# Mutating a minibinder against a CYTH domain-containing protein

The target is a CYTH domain-containing protein from the Parcubacteria group.

Target sequence: MIEVEKKFAASESDIERITKDAEFISDTVNKDSYYDREGFPLVKNNIFLRKRNGRFELKLYVAEGGSRVDKYLEVEDDETIKSKLNIPAHKDISEYLAENEYFPFGSWKTNRRRFKKNGFTIDVDSVDFGHNVVEVELMVEEGGDTEEAANRILNFAKVMGLEEDKQEGKVMVFIKRANLTAYEEIKAAWASKLN

Starting binder sequence: MSPFFSFEVKNISQEELHEILLEGYDLIKKGMNWEEFKKFMKSKGVNEDERFLLVLFSLIRHYAWDLSPKEAAKKFEKFLDYIFKNQ

Predicted structure:
């Protein structure tokens, strides 16, 4: 499944408008730790490795030039995570990370209120280091029309009066606040990989 | 290898900071948030560089989720050995 999403900086009145008549799904806490090595080689290659509520997950950015939304392949099974990261099948992920100089570079708690509206998933996130974001997403089968999903999200945002300015993900917000130089190096690496 | 971030620690010994981090561990485990953590660290005389405080808050949070107090103390010791050695 491909996650197609856009992030918004939303005011309280925006949130009220977006969630009006929406189906409330859940109110959850996400305890996230993100892992990389010195120099951020995973993040520089658009690979995001996290332990969320005790389970490892991998998000791989799906590169499509000029997209106004984010597209990710999400991997939640250990065997596929190991395959993608070239971890031997018999090794425990935590053990491999510790032995190969991976460290949790950033850890935070997110309070997430999840809603469904017009087929969209809407997440209202409050991150405990002082970052708030609304995410609007659709899930698309691999090989499906991710550009159609992107257009539907953008049209929904326009109807809802949301600002379309690009918002960065939590990892980049954290890195920017903790080390602006590293943030800029990552952005430069991403720019050099665009075709 | 090294941490992802470099810091200069002033006006506090390694032993003092270790004890402060252990107290922070307990408080964060009980629900201390970021704004309260900043005030706590300031009250203990720790460096007011928000970048350093953010990294400490993140590190303590990680250990509070997964480690016992004894395990966390050992991890904090290793982190501080690195930080003070590289000053």
């Amino acid at each position: 499944m491909i996650e197609v999403e856009k992030k918004f900086a939303a005011s309280e009145s925006d949130i009220e408008r977006i969630t009006k008549d929406a189906e409330f799904i859940s109110d959850t806490v996400n305890k996230d730790s993100y892992y990389d090595r010195e120099g951020f080689p995973l993040v520089k290659n658009n690979i995001f490795l996290r332990k969320r509520n005790g389970r490892f997950e991998l998000k791989l950015y799906v590169a499509e030039g000029g997209s106004r939304v984010d597209k990710y392949l999400e991997v939640e099974d250990d065997e596929t995570i190991k395959s993608k990261l070239n971890i031997p099948a018999h090794k425990d992920i935590s053990e491999y990370l510790a032995e190969n100089e991976y460290f949790p570079f950033g850890s935070w708690k997110t309070n997430r209120r999840r809603f469904k509206k017009n087929g969209f998933t809407i997440d209202v996130d409050s991150v405990d280091f002082g970052h708030n974001v609304v995410e609007v997403e659709l899930m698309v089968e691999e090989g499906g029309d991710t550009e159609e999903a992107a257009n539907r999200i953008l049209n929904f945002a326009k109807v809802m009066g949301l600002e379309e300015d690009k918002q960065e993900g939590k990892v980049m917000v954290f890195i920017k606040r903790a080390n602006l130089t590293a943030y800029e190096e990552i952005k430069a690496a991403w720019a050099s990989k665009l075709n | 290898m090294s941490p992802f971030f470099s810091f200069e620690v002033k006006n506090i010994s390694q032993e003092e900071l270790h004890e402060i981090l252990l107290e922070g561990y307990d408080l964060i485990k009980k629900g201390m948030n970021w704004e309260e953590f900043k005030k706590f660290m300031k009250s203990k005389g720790v460096n007011e560089d928000e970048r350093f405080l953010l990294v400490l808050f993140s590190l303590i949070r990680h250990y509070a989720w997964d480690l016992s107090p004894k395990e966390a103390a050992k991890k904090f010791e290793k982190f501080l050995d690195y930080i003070f050695k590289n000053q």

All structures here, and all verdicts on binding, are computed rather than measured.

## Trial 1

Mutating the binder's phenylalanine 5 to isoleucine and arginine 61 to lysine is predicted to improve binding. Position 5, in the N-terminal loop, gives up contact with target Ala178 and Asn179. On helix 3, Lys61 keeps the salt bridge to target Asp128 and adds a hydrogen bond to the backbone of target Ser107. Lysine may fit better here, though neither mutation is tested alone. This design becomes the incumbent.

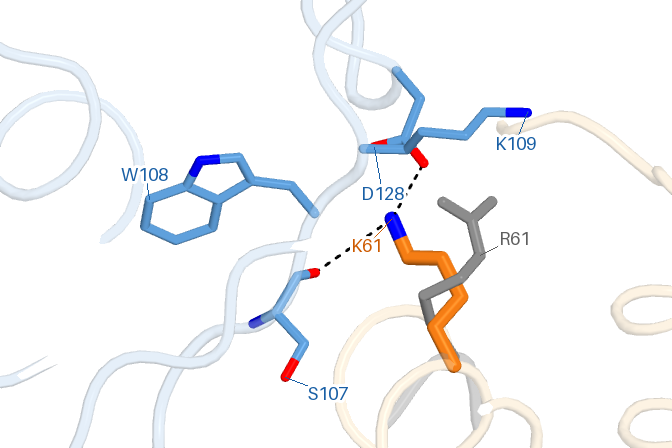
Arginine 61 (gray) to lysine (orange), with target residues including Ser107 and Asp128 in blue. Each close-up shows one of several predicted models, with close polar atoms joined by dashes; only those that persist from model to model count as bonds in the text.

## Trial 2

With leucine 54 to glutamate and serine 58 to asparagine, predicted affinity is far lower. In the incumbent's helix 3, Leu54 rests against target Phe129, Phe174, Arg177 and Ala178, while Ser58 hydrogen-bonds to the target's Ser107 backbone. The variant cannot be placed reliably, so explanations are tentative: burying a charge in a greasy patch is costly, and asparagine may crowd serine's site.

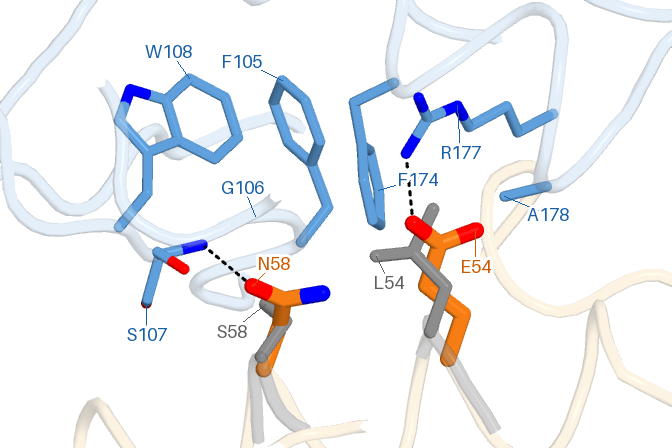
Serine 58 to asparagine and leucine 54 to glutamate, with target Ser107, Phe174 and Arg177.

## Trial 3

The design carrying leucine 54 to phenylalanine and histidine 62 to aspartate underperforms in silico. Phe54 touches the same residues as leucine, and Asp62, also on helix 3, retains histidine's hydrogen bond to target Ser33 and contact with target Pro104. The contacts do not explain the loss.

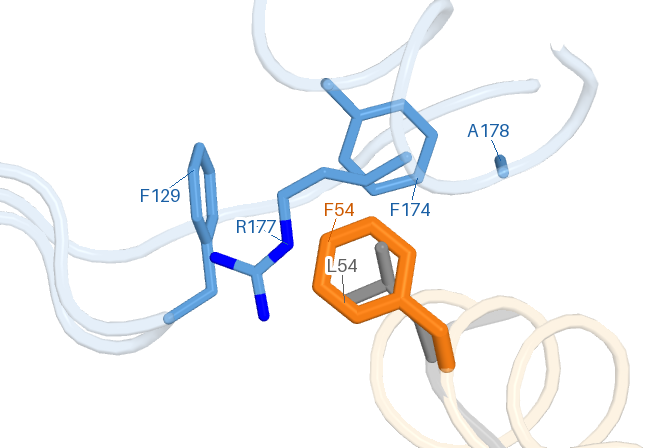
Leucine 54 to phenylalanine, with target Phe129, Phe174, Arg177 and Ala178.

## Trial 4

Changing phenylalanine 4 to leucine and arginine 51 to methionine leaves predicted affinity about level, so the incumbent stays. Leu4 still lies against target Phe40 and Phe105, but shifts from the target's Phe174 and Ile175 toward its Asp36, Arg37 and Phe103. Met51, on helix 3, meets target Ala178 as arginine did. Neither the ring at 4 nor the charge at 51 appears essential.

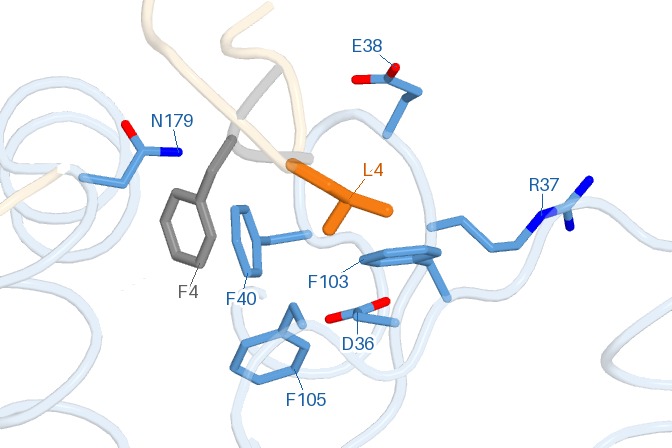
Phenylalanine 4 to leucine, with target Phe40, Phe103, Phe105 and Asn179.

## Trial 5

Together, phenylalanine 4 to tyrosine and leucine 54 to proline are predicted to impair binding severely. Of phenylalanine's broad, mostly hydrophobic contact, Tyr4 retains only target Phe40. Pro54 merely grazes target Phe174, largely vacating leucine's patch. Proline also lacks the backbone hydrogen-bond donor that a helix uses, so either mutation could be responsible.

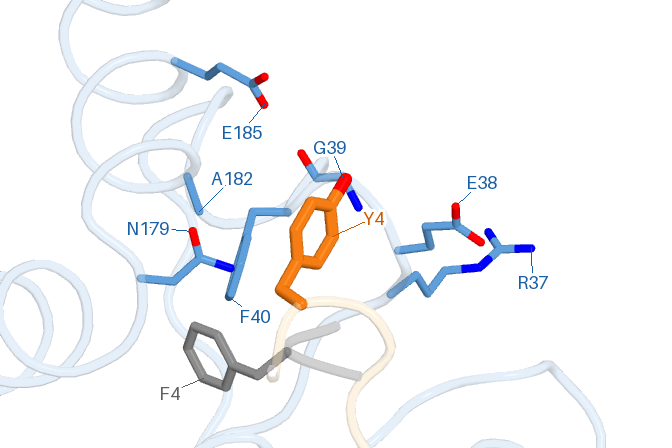
Phenylalanine 4 to tyrosine, with target Glu38, Phe40 and Asn179.

## Trial 6

Phenylalanine 4 to methionine with serine 58 to proline is expected to give a much weaker binder. Met4 preserves most of phenylalanine's contacts. Pro58 stays against the target but loses serine's hydrogen bond to the Ser107 backbone, and binder Leu54 parts from target Phe129. Proline is the likelier culprit, since it removes a hydroxyl and may distort helix 3.

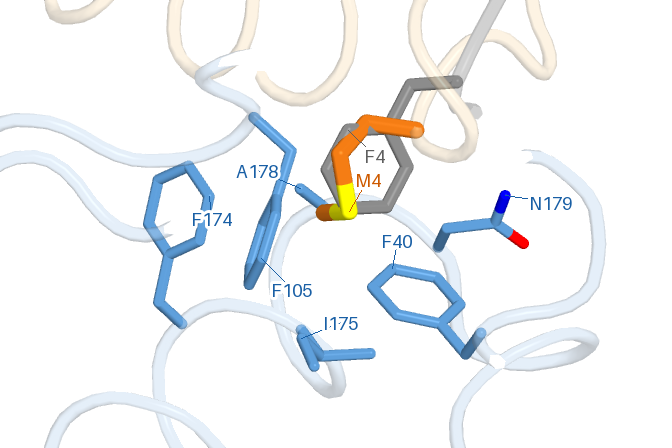
Phenylalanine 4 to methionine, with target Phe40, Phe105, Phe174 and Ile175.

## Trial 7

Predicted affinity is lower after mutating leucine 59 to threonine and histidine 62 to tyrosine. On helix 3, the shorter Thr59 loses leucine's contact with target Phe103. Tyr62 remains beside target Ser33 and Pro104, but without histidine's hydrogen bond. Either the hydrophobic or the polar loss could matter.

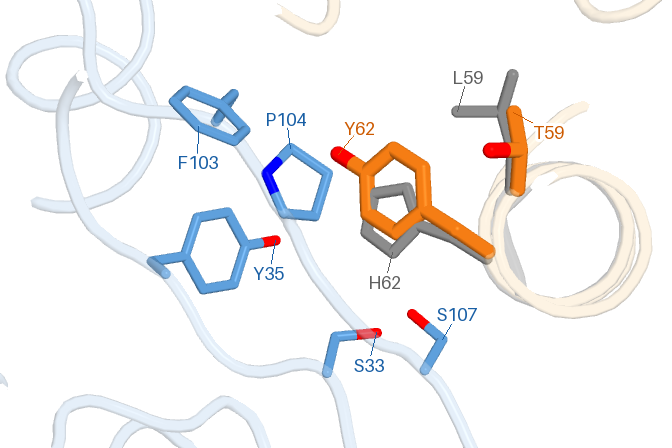
Histidine 62 to tyrosine and leucine 59 to threonine, with target Ser33, Phe103 and Pro104.

## Trial 8

Mutating methionine 1 to serine and isoleucine 5 to tyrosine is predicted to boost binding. Met1 only brushed the target, whereas Ser1 hydrogen-bonds to the backbone of target Glu38. Ile5 had no lasting partner, but Tyr5 nestles against target Phe105 and Ala178 and hydrogen-bonds to the Phe105 backbone. Binder Phe4 also gains contact with target Asp36, Arg37 and Glu38. Both mutations plausibly help anchor the loop, and both pass into the new incumbent.

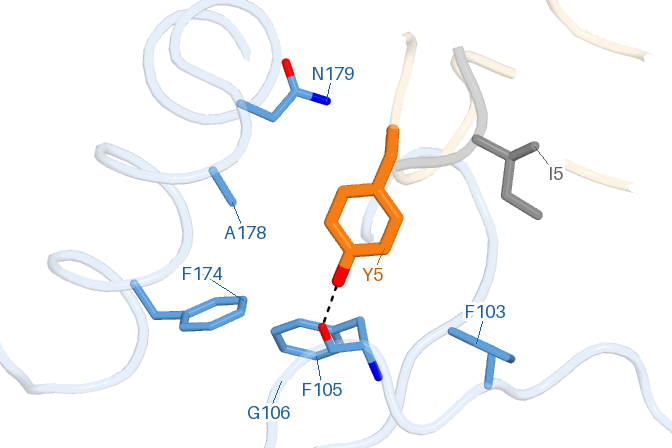
Isoleucine 5 to tyrosine, with target Phe105, Phe174 and Ala178.

## Trial 9

The variant with glycine 24 to alanine and aspartate 66 to glutamate roughly matches the incumbent in silico and is not kept. Position 24, on helix 1, engages the target in neither form. On helix 3, the longer Glu66 makes a salt bridge to target Lys51 that the incumbent's Asp66 lacks. The cost of shedding water and ordering flexible side chains may offset the attraction.

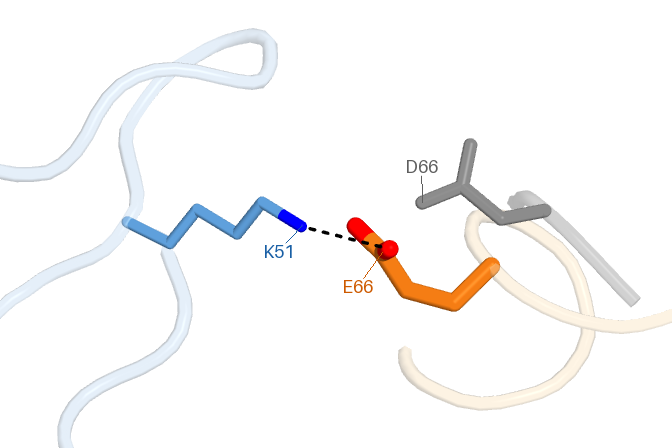
Aspartate 66 to glutamate, with target Lys51.

## Trial 10

Pairing glutamine 14 to lysine with aspartate 66 to glutamate leaves predicted affinity essentially unchanged. Position 14, on helix 1, has no stable target contact before or after, and Glu66 again bridges to target Lys51. The same result with a different companion mutation suggests that this salt bridge adds little. The incumbent stays.

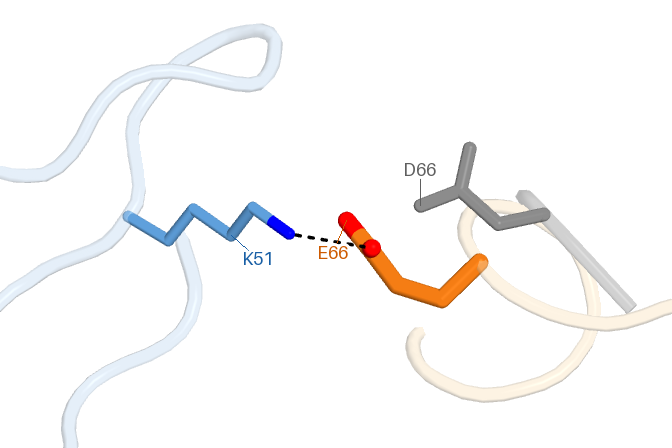
Aspartate 66 to glutamate, shown beside target Lys51.

## Trial 11

Leucine 54 to phenylalanine plus valine 55 to glutamate is predicted to diminish binding sharply. Phe54 keeps leucine's partners and adds target Ala178. Glu55 presses a charged side chain against that same nonpolar alanine, which valine only skimmed, and binder Phe4 loses target Asp36, Arg37 and Glu38. The charge may be poorly accommodated, but Phe54 also featured in the loss in trial 3 and may share the blame.

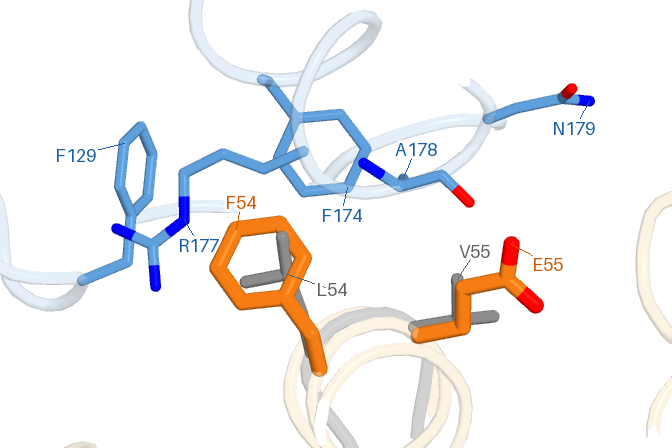
Leucine 54 to phenylalanine and valine 55 to glutamate, with target Phe129, Phe174 and Ala178.

## Trial 12

A far weaker binder is expected from phenylalanine 7 to tyrosine and phenylalanine 57 to leucine. Loop position 7 loses only a glancing contact with target Ala178. On helix 3, Leu57 no longer reaches target Asp128, while binder Leu54 loses target Phe129 and binder Lys61 sits less snugly against Asp128. The Phe57 ring may support its neighbours, although its effect is not isolated.

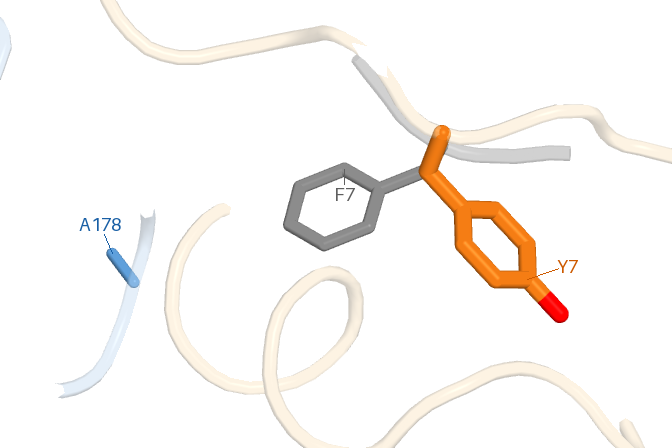
Phenylalanine 7 to tyrosine, with target Ala178.

## Trial 13

Proline 3 to alanine and phenylalanine 84 to tyrosine make little difference to predicted binding, and neither is kept. Where proline lightly touched target Glu38 and Asn179, Ala3 hydrogen-bonds through its backbone to Asn179. Binder Phe4 trades some contacts for others, suggesting that the loop rearranges without net gain. Position 84, on helix 4, stays out of the interface.

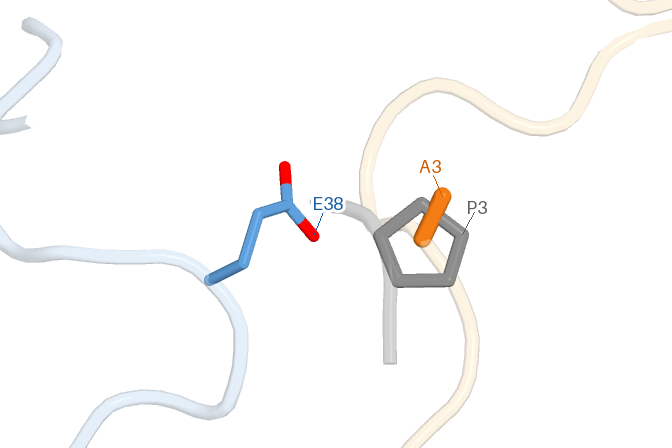
Proline 3 to alanine, with target Glu38.

## Trial 14

With arginine 51 to tyrosine and tyrosine 82 to methionine, the design underperforms in silico. Tyr51 leans on target Arg177, which arginine scarcely reached. On helix 4, however, Met82 loses tyrosine's contact and hydrogen bond with target Glu38. Methionine has no hydroxyl to offer that carboxylate, a loss that may outweigh the new contact.

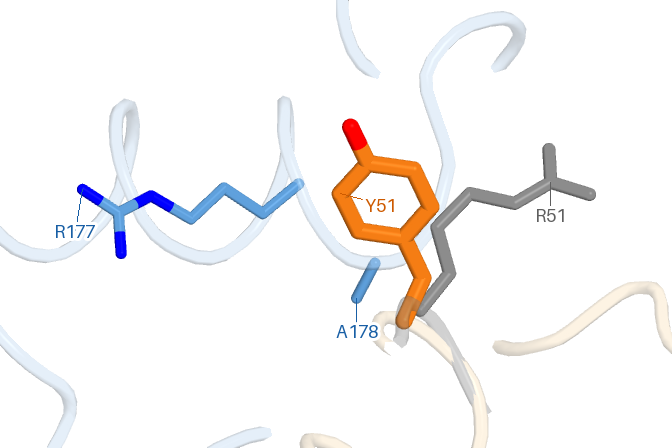
Arginine 51 to tyrosine, with target Arg177 and Ala178.

## Trial 15

Predicted affinity is lower with proline 3 to tyrosine and phenylalanine 57 to arginine. Tyr3 settles against target Glu38 and forms a backbone hydrogen bond to target Asn179. Arg57 adds a salt bridge and a hydrogen bond with target Asp128, but binder Lys61 loses its close fit there. The apparent gains do not account for the result; perhaps Arg57 and Lys61 compete for the same aspartate.

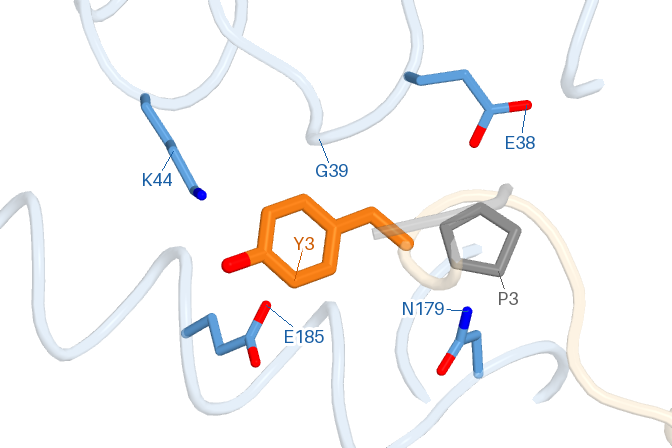
Proline 3 to tyrosine, with target Glu38, Gly39 and Asn179.

## Trial 16

Changing phenylalanine 57 to valine and lysine 61 to glutamate is predicted to impair binding greatly. The small Val57 falls short of target Asp128, and Glu61 replaces lysine's salt bridge with a negative charge close to that aspartate. Repulsion and lost contact probably compound each other.

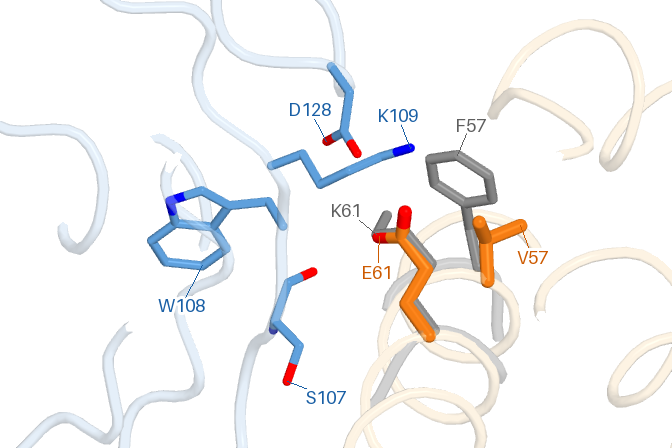
Lysine 61 to glutamate and phenylalanine 57 to valine, with target Trp108 and Asp128.

## Trial 17

The combination of phenylalanine 4 to tyrosine and leucine 54 to arginine underperforms heavily in silico. Tyr4 leaves the site formed by target Phe40, Phe103 and Phe105, keeping only a faint touch on target Asn179. Arg54 hydrogen-bonds to the backbone of target Phe129, but gives up leucine's contact with target Phe174 and brings positive charge near target Arg177. Both mutations seem to add polarity where the target prefers hydrocarbon.

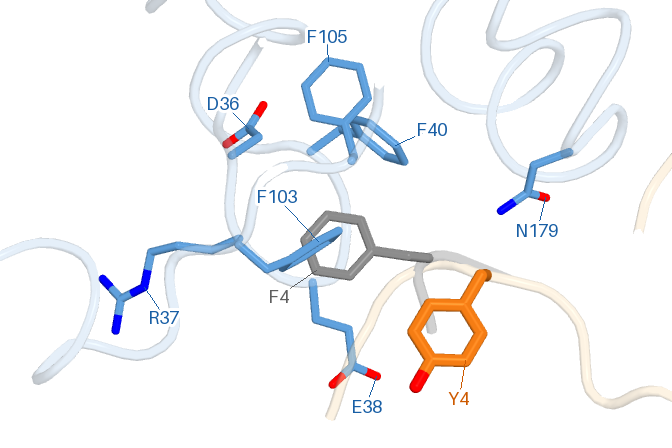
Phenylalanine 4 to tyrosine, with target Phe40, Phe103, Phe105 and Asn179.

## What the predictions favor

The best design is the incumbent from trial 8, with predicted affinity far higher than the start. It carries methionine 1 to serine, phenylalanine 5 to tyrosine (by way of isoleucine) and arginine 61 to lysine.

Final binder sequence: SSPFYSFEVKNISQEELHEILLEGYDLIKKGMNWEEFKKFMKSKGVNEDERFLLVLFSLIKHYAWDLSPKEAAKKFEKFLDYIFKNQ

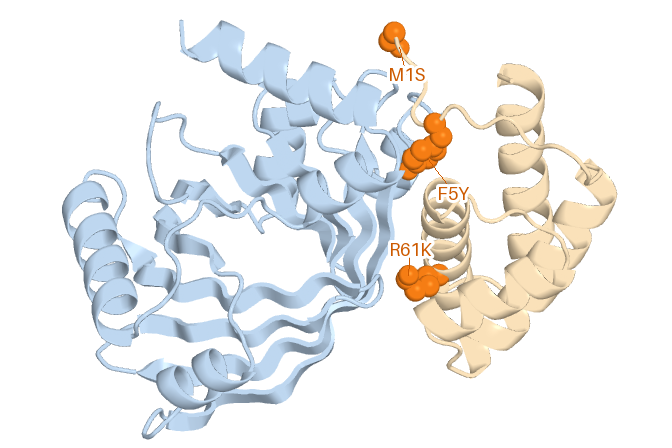
The final complex, with the target pale blue, the binder pale orange and side chains that differ from the start as orange spheres.

Helix 3 carries much of the modelled interface. Because mutations came in pairs, individual preferences are inferences. The predictions favor leucine at binder position 54 against target Phe129 and Phe174, a small hydrogen-bonding serine at 58, and histidine at 62 beside target Ser33. Near target Asp128, they favor phenylalanine at 57 and a positive lysine at 61. Binder Trp34, Trp65 and Phe79 supply further aromatic contacts but are untested.

In the binder's N-terminal loop, the predictions favor a hydrophobic residue at 4, phenylalanine or possibly leucine, against target Phe40 and Phe105. They also favor serine at 1 and tyrosine at 5, which hydrogen-bond to the target's backbone. On helix 4, tyrosine at 82 appears to suit target Glu38.

The predictions disfavor proline at binder positions 54 and 58, charge at 54, acidic residues at 55 and 61, and tyrosine at 4. An added salt bridge is no guarantee of higher predicted affinity: the designs that fare best keep the target's hydrophobic patches covered while adding hydrogen bonds to its backbone.